# Side-chain swaps in a nanobody designed against a Zavarzinella protein

The target is a DNA polymerase beta-like N-terminal domain-containing protein from Zavarzinella.

Target sequence: MTNNDVARQLQHHARKLAEKYGNLYRIRAYRRAAHTILGLDRPVAELHKWELEVLPGIGDHLALAITHYARTGEWKTYEELTSADLAV

Starting nanobody, numbered sequentially along the chain: QVQLQESGGGLVQPGGSLRLSCAASGFAISRAGMRWYRQAPGEEREFVAFIHSFLNLTNYADSVKGRFTISRDNGKNTLYLQMNSLKPEDTAVYFCVAARPGYSDSWGQGTQVTVSS

The two are predicted to dock like this:
Amino acid sequence: MTNNDVARQLQHHARKLAEKYGNLYRIRAYRRAAHTILGLDRPVAELHKWELEVLPGIGDHLALAITHYARTGEWKTYEELTSADLAV
Amino acid sequence: QVQLQESGGGLVQPGGSLRLSCAASGFAISRAGMRWYRQAPGEEREFVAFIHSFLNLTNYADSVKGRFTISRDNGKNTLYLQMNSLKPEDTAVYFCVAARPGYSDSWGQGTQVTVSS
């Protein structure tokens, strides 16, 4: 899973929200997070959620979704994640 | 085998200073998110400070901001916590913690800090 793959997934999700007239703050959050991920010098898969959640545009909810995606290849929003998904 | 060993705790008067050390082995701290936590008697563990594995980025609990400084020496594979202007409410066991993707968090044994007149 490359940082480009993760960023494209975040941009894709933002586009889906925009097409459904979704919350503008959430749309902007996904776009900002994608930009932040593309600027990283190391693969997101090598970073723990503690290291992602302190980055611009990435809070604890997006950090969980991004780490799950990087680990499994399965995109789920924070609201869709289960206890099993969040177990290490 | 991953190990974290804290040291530098002790008894200090209010307003005093201590520097805690956390020596890591079995992994490079330059590849882990590192935190300090503390636990006072009868309380839950509390976040104190965080340092990013490779970015120049730190974060602190509001209760210690401006008084505590987290740092590391990658060459010695050692994490530090400089604690200034200590208060009785800082009395706790202090733990260093390492987080790496795909692993359970690694915890040190803890070092006691007691701030008392």
């Amino acid at each position: 899973m490359t940082n480009n793959d993760v960023a494209r997934q975040l941009q894709h999700h933002a586009r889906k929200l925009a097409e459904k007239y979704g919350n503008l703050y959430r749309i902007r959050a996904y776009r900002r997070a994608a930009h932040t991920i593309l600027g990283l010098d190391r693969p997101v898969a090598e970073l723990h959620k503690w290291e992602l959640e302190v980055l611009p545009g990435i809070g604890d909810h997006l950090a969980l979704a991004i780490t799950h995606y990087a680990r499994t290849g399965e995109w789920k929003t924070y609201e869709e994640l289960t206890s099993a998904d969040l177990a290490v | 085998q991953v190990q974290l060993q804290e040291s530098g705790g002790g008894l200090v008067q209010p307003g005093g200073s201590l520097r805690l050390s956390c020596a890591a082995s079995g992994f490079a701290i330059s590849r882990a998110g590192m935190r300090w936590y503390r636990q006072a008697p009868g309380e839950e563990r509390e976040f104190v400070a965080f340092i990013h594995s490779f970015l120049n980025l730190t974060n602190y609990a509001d209760s210690v901001k401006g008084r505590f400084t987290i740092s590391r020496d990658n060459g010695k594979n050692t994490l530090y916590l400089q604690m200034n202007s200590l208060k009785p409410e800082d009395t706790a066991v202090y733990f260093c913690v390492a987080a790496r993707p795909g692993y359970s968090d690694s915890w040190g044994q803890g070092t006691q800090v007691t701030v008392s007149s």

All structures and binding outcomes described here come from computation, not from experiment.

Mutant 1. The swap is Tyr103 to Phe, at a binder CDR3 position with no stable contact to the target. It appears inconsequential for predicted binding, and the starting design remains the current lead. Phe103 finds no lasting partner either, so the hydroxyl probably matters little in this loop conformation.

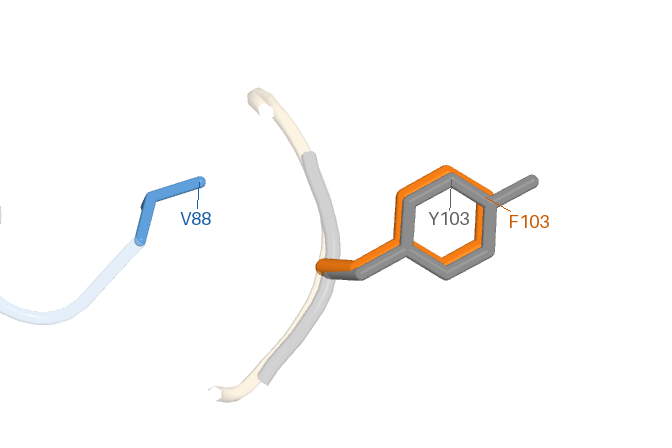
Tyr103 to Phe is shown near target Val88, with the old side chain in gray, the new one in orange and the target in blue. The close-ups each come from a single predicted structure, whose polar contacts are dashed; the description keeps to bonds found in a majority of the models.

Mutant 2. Ser104, another CDR3 residue without a persistent target contact, is swapped to Gly. The mutant looks like a step backward in predicted binding and is set aside. It cannot be placed reliably on the target. No lost contact accounts for this, although glycine may make this part of the loop too mobile.

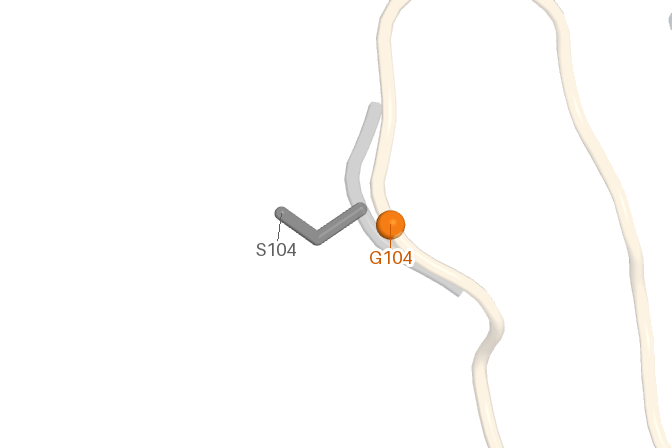
Ser104 to Gly is shown, with no target residue near enough to draw.

Mutant 3. Two CDR3 swaps are combined, Ala99 to Gly and Pro101 to Gly. Ala99 rests on target His48 and Trp50, and Pro101 on target Glu46, Leu47 and His48. The pair brings a predicted affinity gain and becomes the current lead. Both glycines only graze the target, but binder Gly102 now forms backbone-to-backbone hydrogen bonds with target Leu47 and Lys49, and binder Tyr103 reaches target Thr67. A slimmer, more flexible loop can probably lay its main chain along the target's, though the two swaps cannot be credited separately.

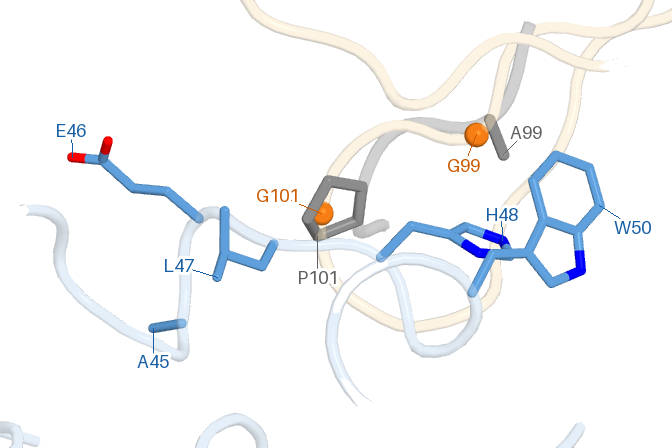
Ala99 to Gly and Pro101 to Gly are shown with target Ala45, Glu46, Leu47, His48 and Trp50.

Mutant 4. Tyr103 to Phe is made in the new background. Here Tyr103 lies against target Lys49, Thr67, Arg71, Leu86 and Val88 and hydrogen-bonds to the backbone of target Asp85. The modelled grip tightens, and this mutant becomes the current lead. Phe103 holds no stable contact, and the backbone bonds of binder Gly102 and Ser104 disappear, while binder Asp105 gains a hydrogen bond to target His48. These contacts do not readily explain the gain, but comparison with mutant 1 shows that a swap's effect can depend on the surrounding loop.

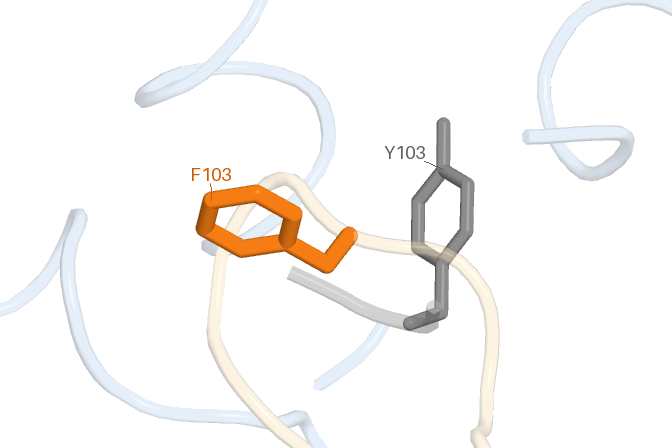
Tyr103 to Phe is shown with the old binder overlaid on the new pose and no target residue within drawing range.

Mutant 5. Gly101, whose backbone hydrogen-bonds to that of target Glu46, is swapped to Arg. The swap appears detrimental to predicted binding and is not kept. Arg101 leans on target Glu46, Leu47 and Thr67 but brings its positive charge close to target Arg71, and binder Gly33 loses its backbone bond to target Glu51. Repulsion and displacement of the loop plausibly outweigh the added packing.

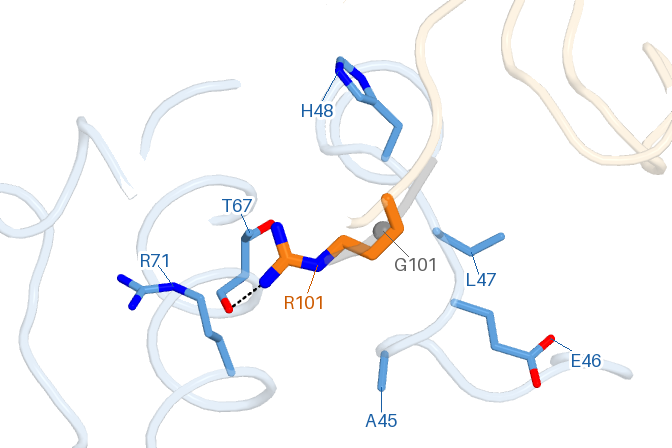
Gly101 to Arg is shown with target Ala45, Glu46, Leu47, His48, Thr67 and Arg71.

Mutant 6. Gly99, which only brushes target His48, Trp50 and Glu51, is swapped to Tyr. The mutant looks like a large step backward in the prediction, and the current lead stands. Tyr99 meets target His48, but binder CDR1 loses the packing of Arg31 on target Arg42, the bond from Gly33 to target Glu51 and the salt bridge from Arg35 to target Glu53. The ring probably wedges the two surfaces apart.

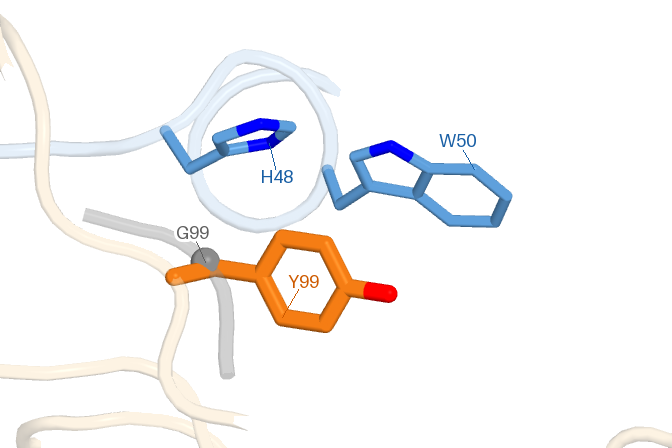
Gly99 to Tyr is shown with target His48 and Trp50.

Mutant 7. Gly33 to Asn in CDR1 is paired with Asp105 to Asn in CDR3. Gly33 bonds through its backbone to target Glu51, while Asp105 hydrogen-bonds to target His48 and lies against target Trp50. The prediction flags a large affinity loss, and neither swap is kept. No dependable binding arrangement emerges. Crowding at position 33 or loss of the negative charge at 105 could be responsible.

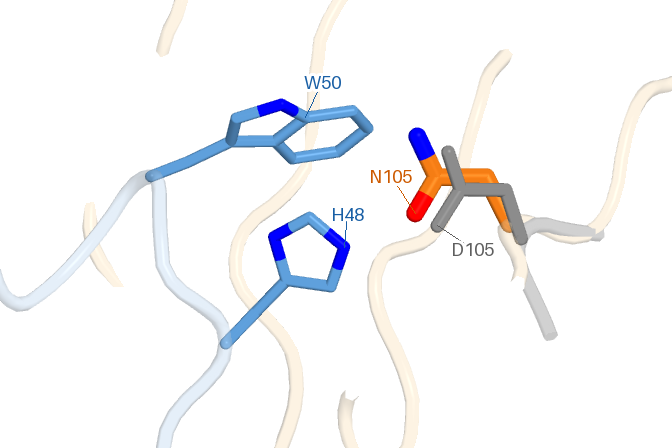
Asp105 to Asn is shown near target His48 and Trp50, with the mutant overlaid on the earlier design's pose.

Mutant 8. Gly99, in slight contact with target His48, Trp50 and Glu51, is swapped to Arg. The predicted grip loosens sharply, leaving the current lead unchanged. The mutant has no well-defined position on the target. Since a flexible, charged side chain fails here as an aromatic one does, lack of room is the likeliest cause.

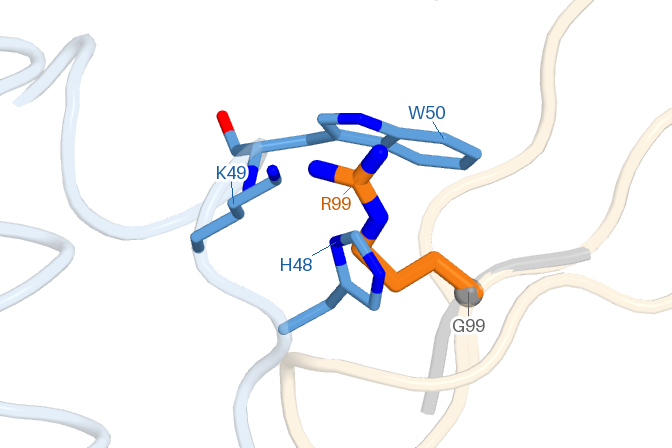
Gly99 to Arg is overlaid on the earlier design's pose, beside target His48, Lys49 and Trp50.

Mutant 9. Leu57 to Trp in CDR2 is combined with Gly99 to Val. Leu57 sits against target Val54, and Gly99 skims target His48, Trp50 and Glu51. The combination appears strongly detrimental to predicted binding and is dropped. The modelled placement is again uncertain. Given mutants 6 and 8, Val99 alone might suffice to cause this, so little can be concluded about Trp57.

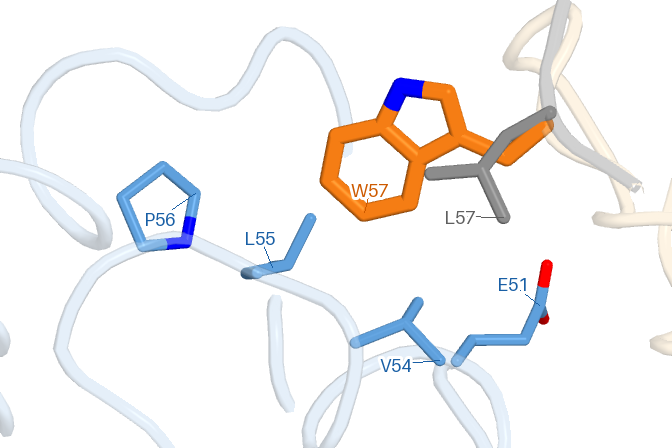
Leu57 to Trp is overlaid on the earlier design's pose, beside target Glu51, Val54, Leu55 and Pro56.

Mutant 10. The swaps are Arg31 to Trp in CDR1 and Arg100 to Lys in CDR3. Arg31 forms a salt bridge with target Glu46 and lies against the like-charged target Arg42, whereas Arg100 has only marginal contact with target Glu46 and His48. The mutant looks like a major setback for predicted binding and is not carried forward. Trp31 still meets target Arg42 but cannot form the salt bridge, and Lys100 remains peripheral. Binder Asp105 loses its bond to target His48, while binder Gly102 and Phe103 gain contacts with target Lys49. The missing salt bridge is a plausible cause, though it is not tested alone.

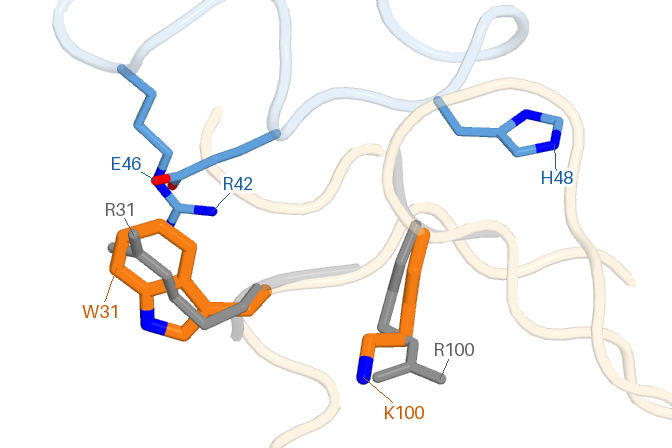
Arg31 to Trp and Arg100 to Lys are shown with target Arg42, Glu46 and His48.

Mutant 11. Leu57 to Ile accompanies Asp105 to Glu. Leu57 contacts target Val54, and Asp105 bonds to target His48 while resting on target Trp50. An affinity gain is predicted, and the mutant becomes the current lead. Ile57 keeps the hydrophobic contact, and Glu105 retains both interactions and adds packing against target His48. Binder Gly102 regains its backbone bonds to target Leu47 and Lys49, and binder Phe103 settles against that lysine. The longer acidic side chain may let CDR3 seat better, but Ile57 could also contribute.

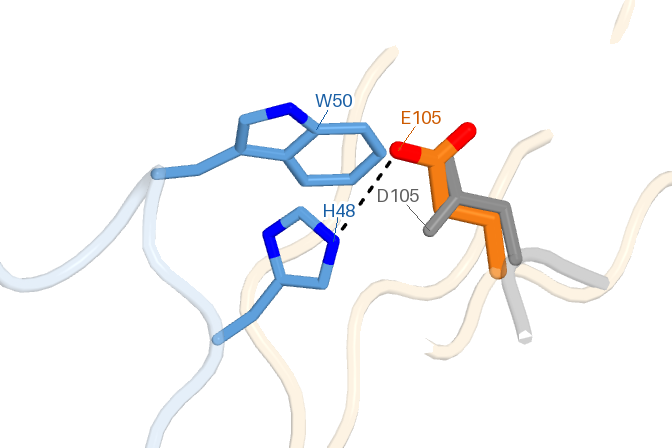
Asp105 to Glu is shown with target His48 and Trp50.

Mutant 12. Phe54 to Ala in CDR2 is paired with Phe103 to Tyr. Phe54 covers target Arg42 and Leu47, and Phe103 now nestles among target Lys49, Leu64, Thr67, Arg71, Leu86 and Val88. The computed grip loosens greatly, so both phenylalanines stay. Ala54 hardly reaches the target, and hydrogen bonding to target Arg42 shifts from binder Ser30 to binder Arg31 and Ser53. Tyr103 keeps most of the packing and bonds to the backbone of target Leu64. Removal of the ring at 54 is the more visible loss, although the hydroxyl at 103 may share the blame.

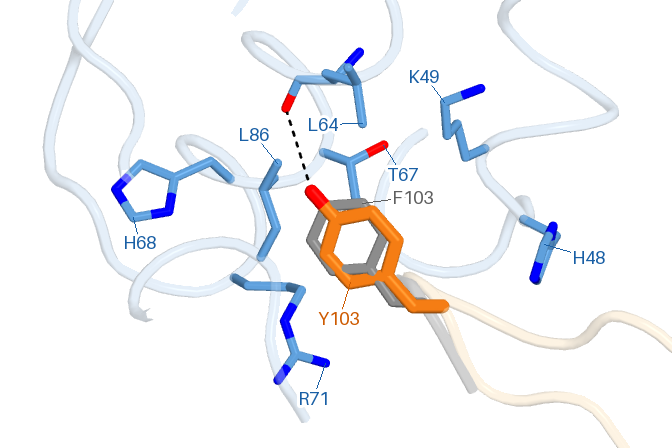
Phe103 to Tyr is shown with target His48, Lys49, Leu64, Thr67, His68, Arg71 and Leu86.

Mutant 13. Gly99 to Ala and Phe103 to Tyr restore two starting residues. Gly99 lightly touches target His48, Trp50 and Glu51, and Phe103 occupies the patch between target Lys49, Leu64 and Leu86. The pair appears detrimental to predicted binding and is not retained. Ala99 presses on target His48 and Trp50, while Tyr103 keeps its other neighbors but loses target Leu64. Even a methyl group may crowd position 99, though mutant 4 suggests that tyrosine could also carry a cost.

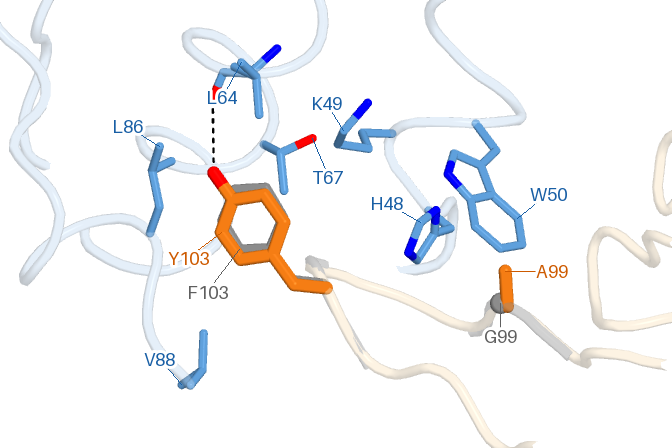
Gly99 to Ala and Phe103 to Tyr are shown with target His48, Lys49, Trp50, Leu64, Thr67, Leu86 and Val88.

Mutant 14. Binder Phe50, in CDR2, lies against target Trp50, Glu51 and Val54 and is swapped to Leu. This looks like a step backward in modelled binding, and the current lead holds. Leu50 keeps only a faint contact with target Val54, and binder Glu105 loses its bond to target His48. Leucine is hydrophobic but probably lacks the reach and flat face needed to span this patch.

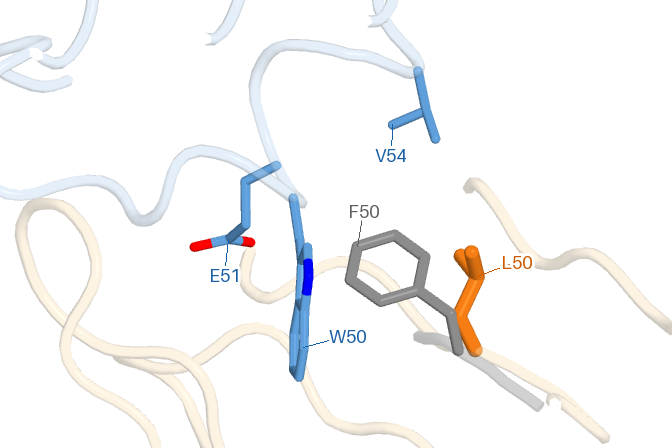
Binder Phe50 to Leu is shown with target Trp50, Glu51 and Val54.

Mutant 15. Arg35 to Ser in CDR1 is combined with Ser53 to Ile in CDR2. Arg35 rests on target Trp50 and forms a salt bridge with target Glu53, while Ser53 bonds to target Glu51 through both side chain and backbone. A large affinity loss is predicted, and both swaps are discarded. Ser35 scarcely reaches the tryptophan, and Ile53 contacts target Arg42 and Glu51 but keeps only the backbone bond. Binder Ser30 and Gly101 also lose their hydrogen bonds. The new nonpolar contact probably cannot replace the polar partners of the target's two glutamates.

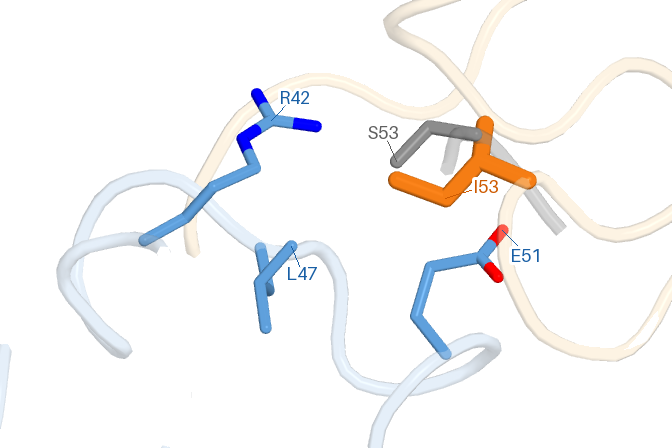
Ser53 to Ile is shown with target Arg42, Leu47 and Glu51.

Mutant 16. The swaps are Gly102 to Glu and Ser104 to Thr, both in CDR3. Gly102 pairs with the backbone of target Leu47 and Lys49, and Ser104 grazes target His48 and Val88. The predicted grip loosens, and the current lead is retained. Glu102 reaches target Thr67 and Arg71 but loses the bond to target Leu47, while Thr104 stays marginal. Binder Gly101 switches its backbone partner from target Glu46 to His48. A side chain at 102 may distort the main-chain pairing, though an effect of Thr104 cannot be excluded.

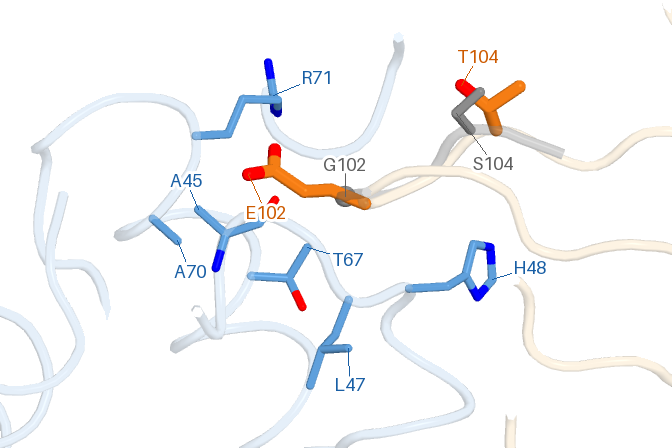
Gly102 to Glu and Ser104 to Thr are shown with target Ala45, Leu47, His48, Thr67, Ala70 and Arg71.

The best design overall is mutant 11, which carries Leu57 to Ile, Ala99 to Gly, Pro101 to Gly, Tyr103 to Phe and Asp105 to Glu. It is predicted to bind far better than the starting nanobody, and its interface is modelled with confidence.

Final sequence: QVQLQESGGGLVQPGGSLRLSCAASGFAISRAGMRWYRQAPGEEREFVAFIHSFLNITNYADSVKGRFTISRDNGKNTLYLQMNSLKPEDTAVYFCVAGRGGFSESWGQGTQVTVSS

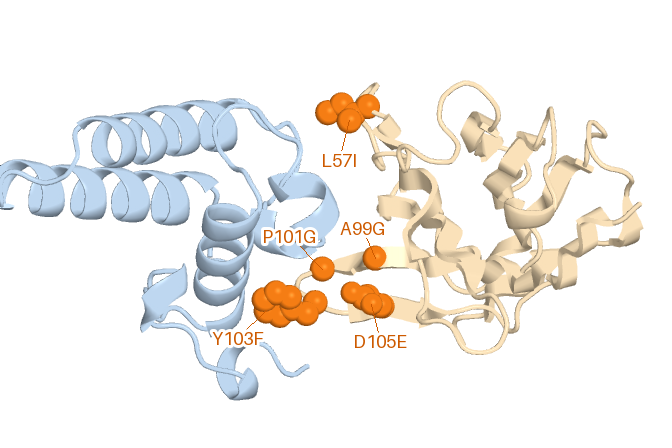
The whole final complex is shown with the target in pale blue, the binder in pale orange and the side chains that differ from the start as orange spheres.

For this target, the predictions favor a binder whose CDR3 main chain lies along target Glu46 to Lys49, with glycine at binder positions 99, 101 and 102. They favor aromatic rings at binder Phe50, against target Trp50 and Val54, at Phe54, against target Arg42 and Leu47, and at Phe103, near target Lys49, Leu64 and Leu86. An aliphatic residue at binder position 57 suits target Val54, and an acidic one at 105 suits target His48. The target's glutamates are best met by positive or hydrogen-bonding partners: binder Arg31 for Glu46, Arg35 for Glu53, and His52, Ser53 and the Gly33 backbone for Glu51. Several of these preferences rest on paired swaps and are correspondingly less certain.

The predictions argue against any side chain at binder position 99, arginine at 101 near target Arg71, smaller residues at 50 or 54, and giving up salt bridges or backbone hydrogen bonds in exchange for extra packing.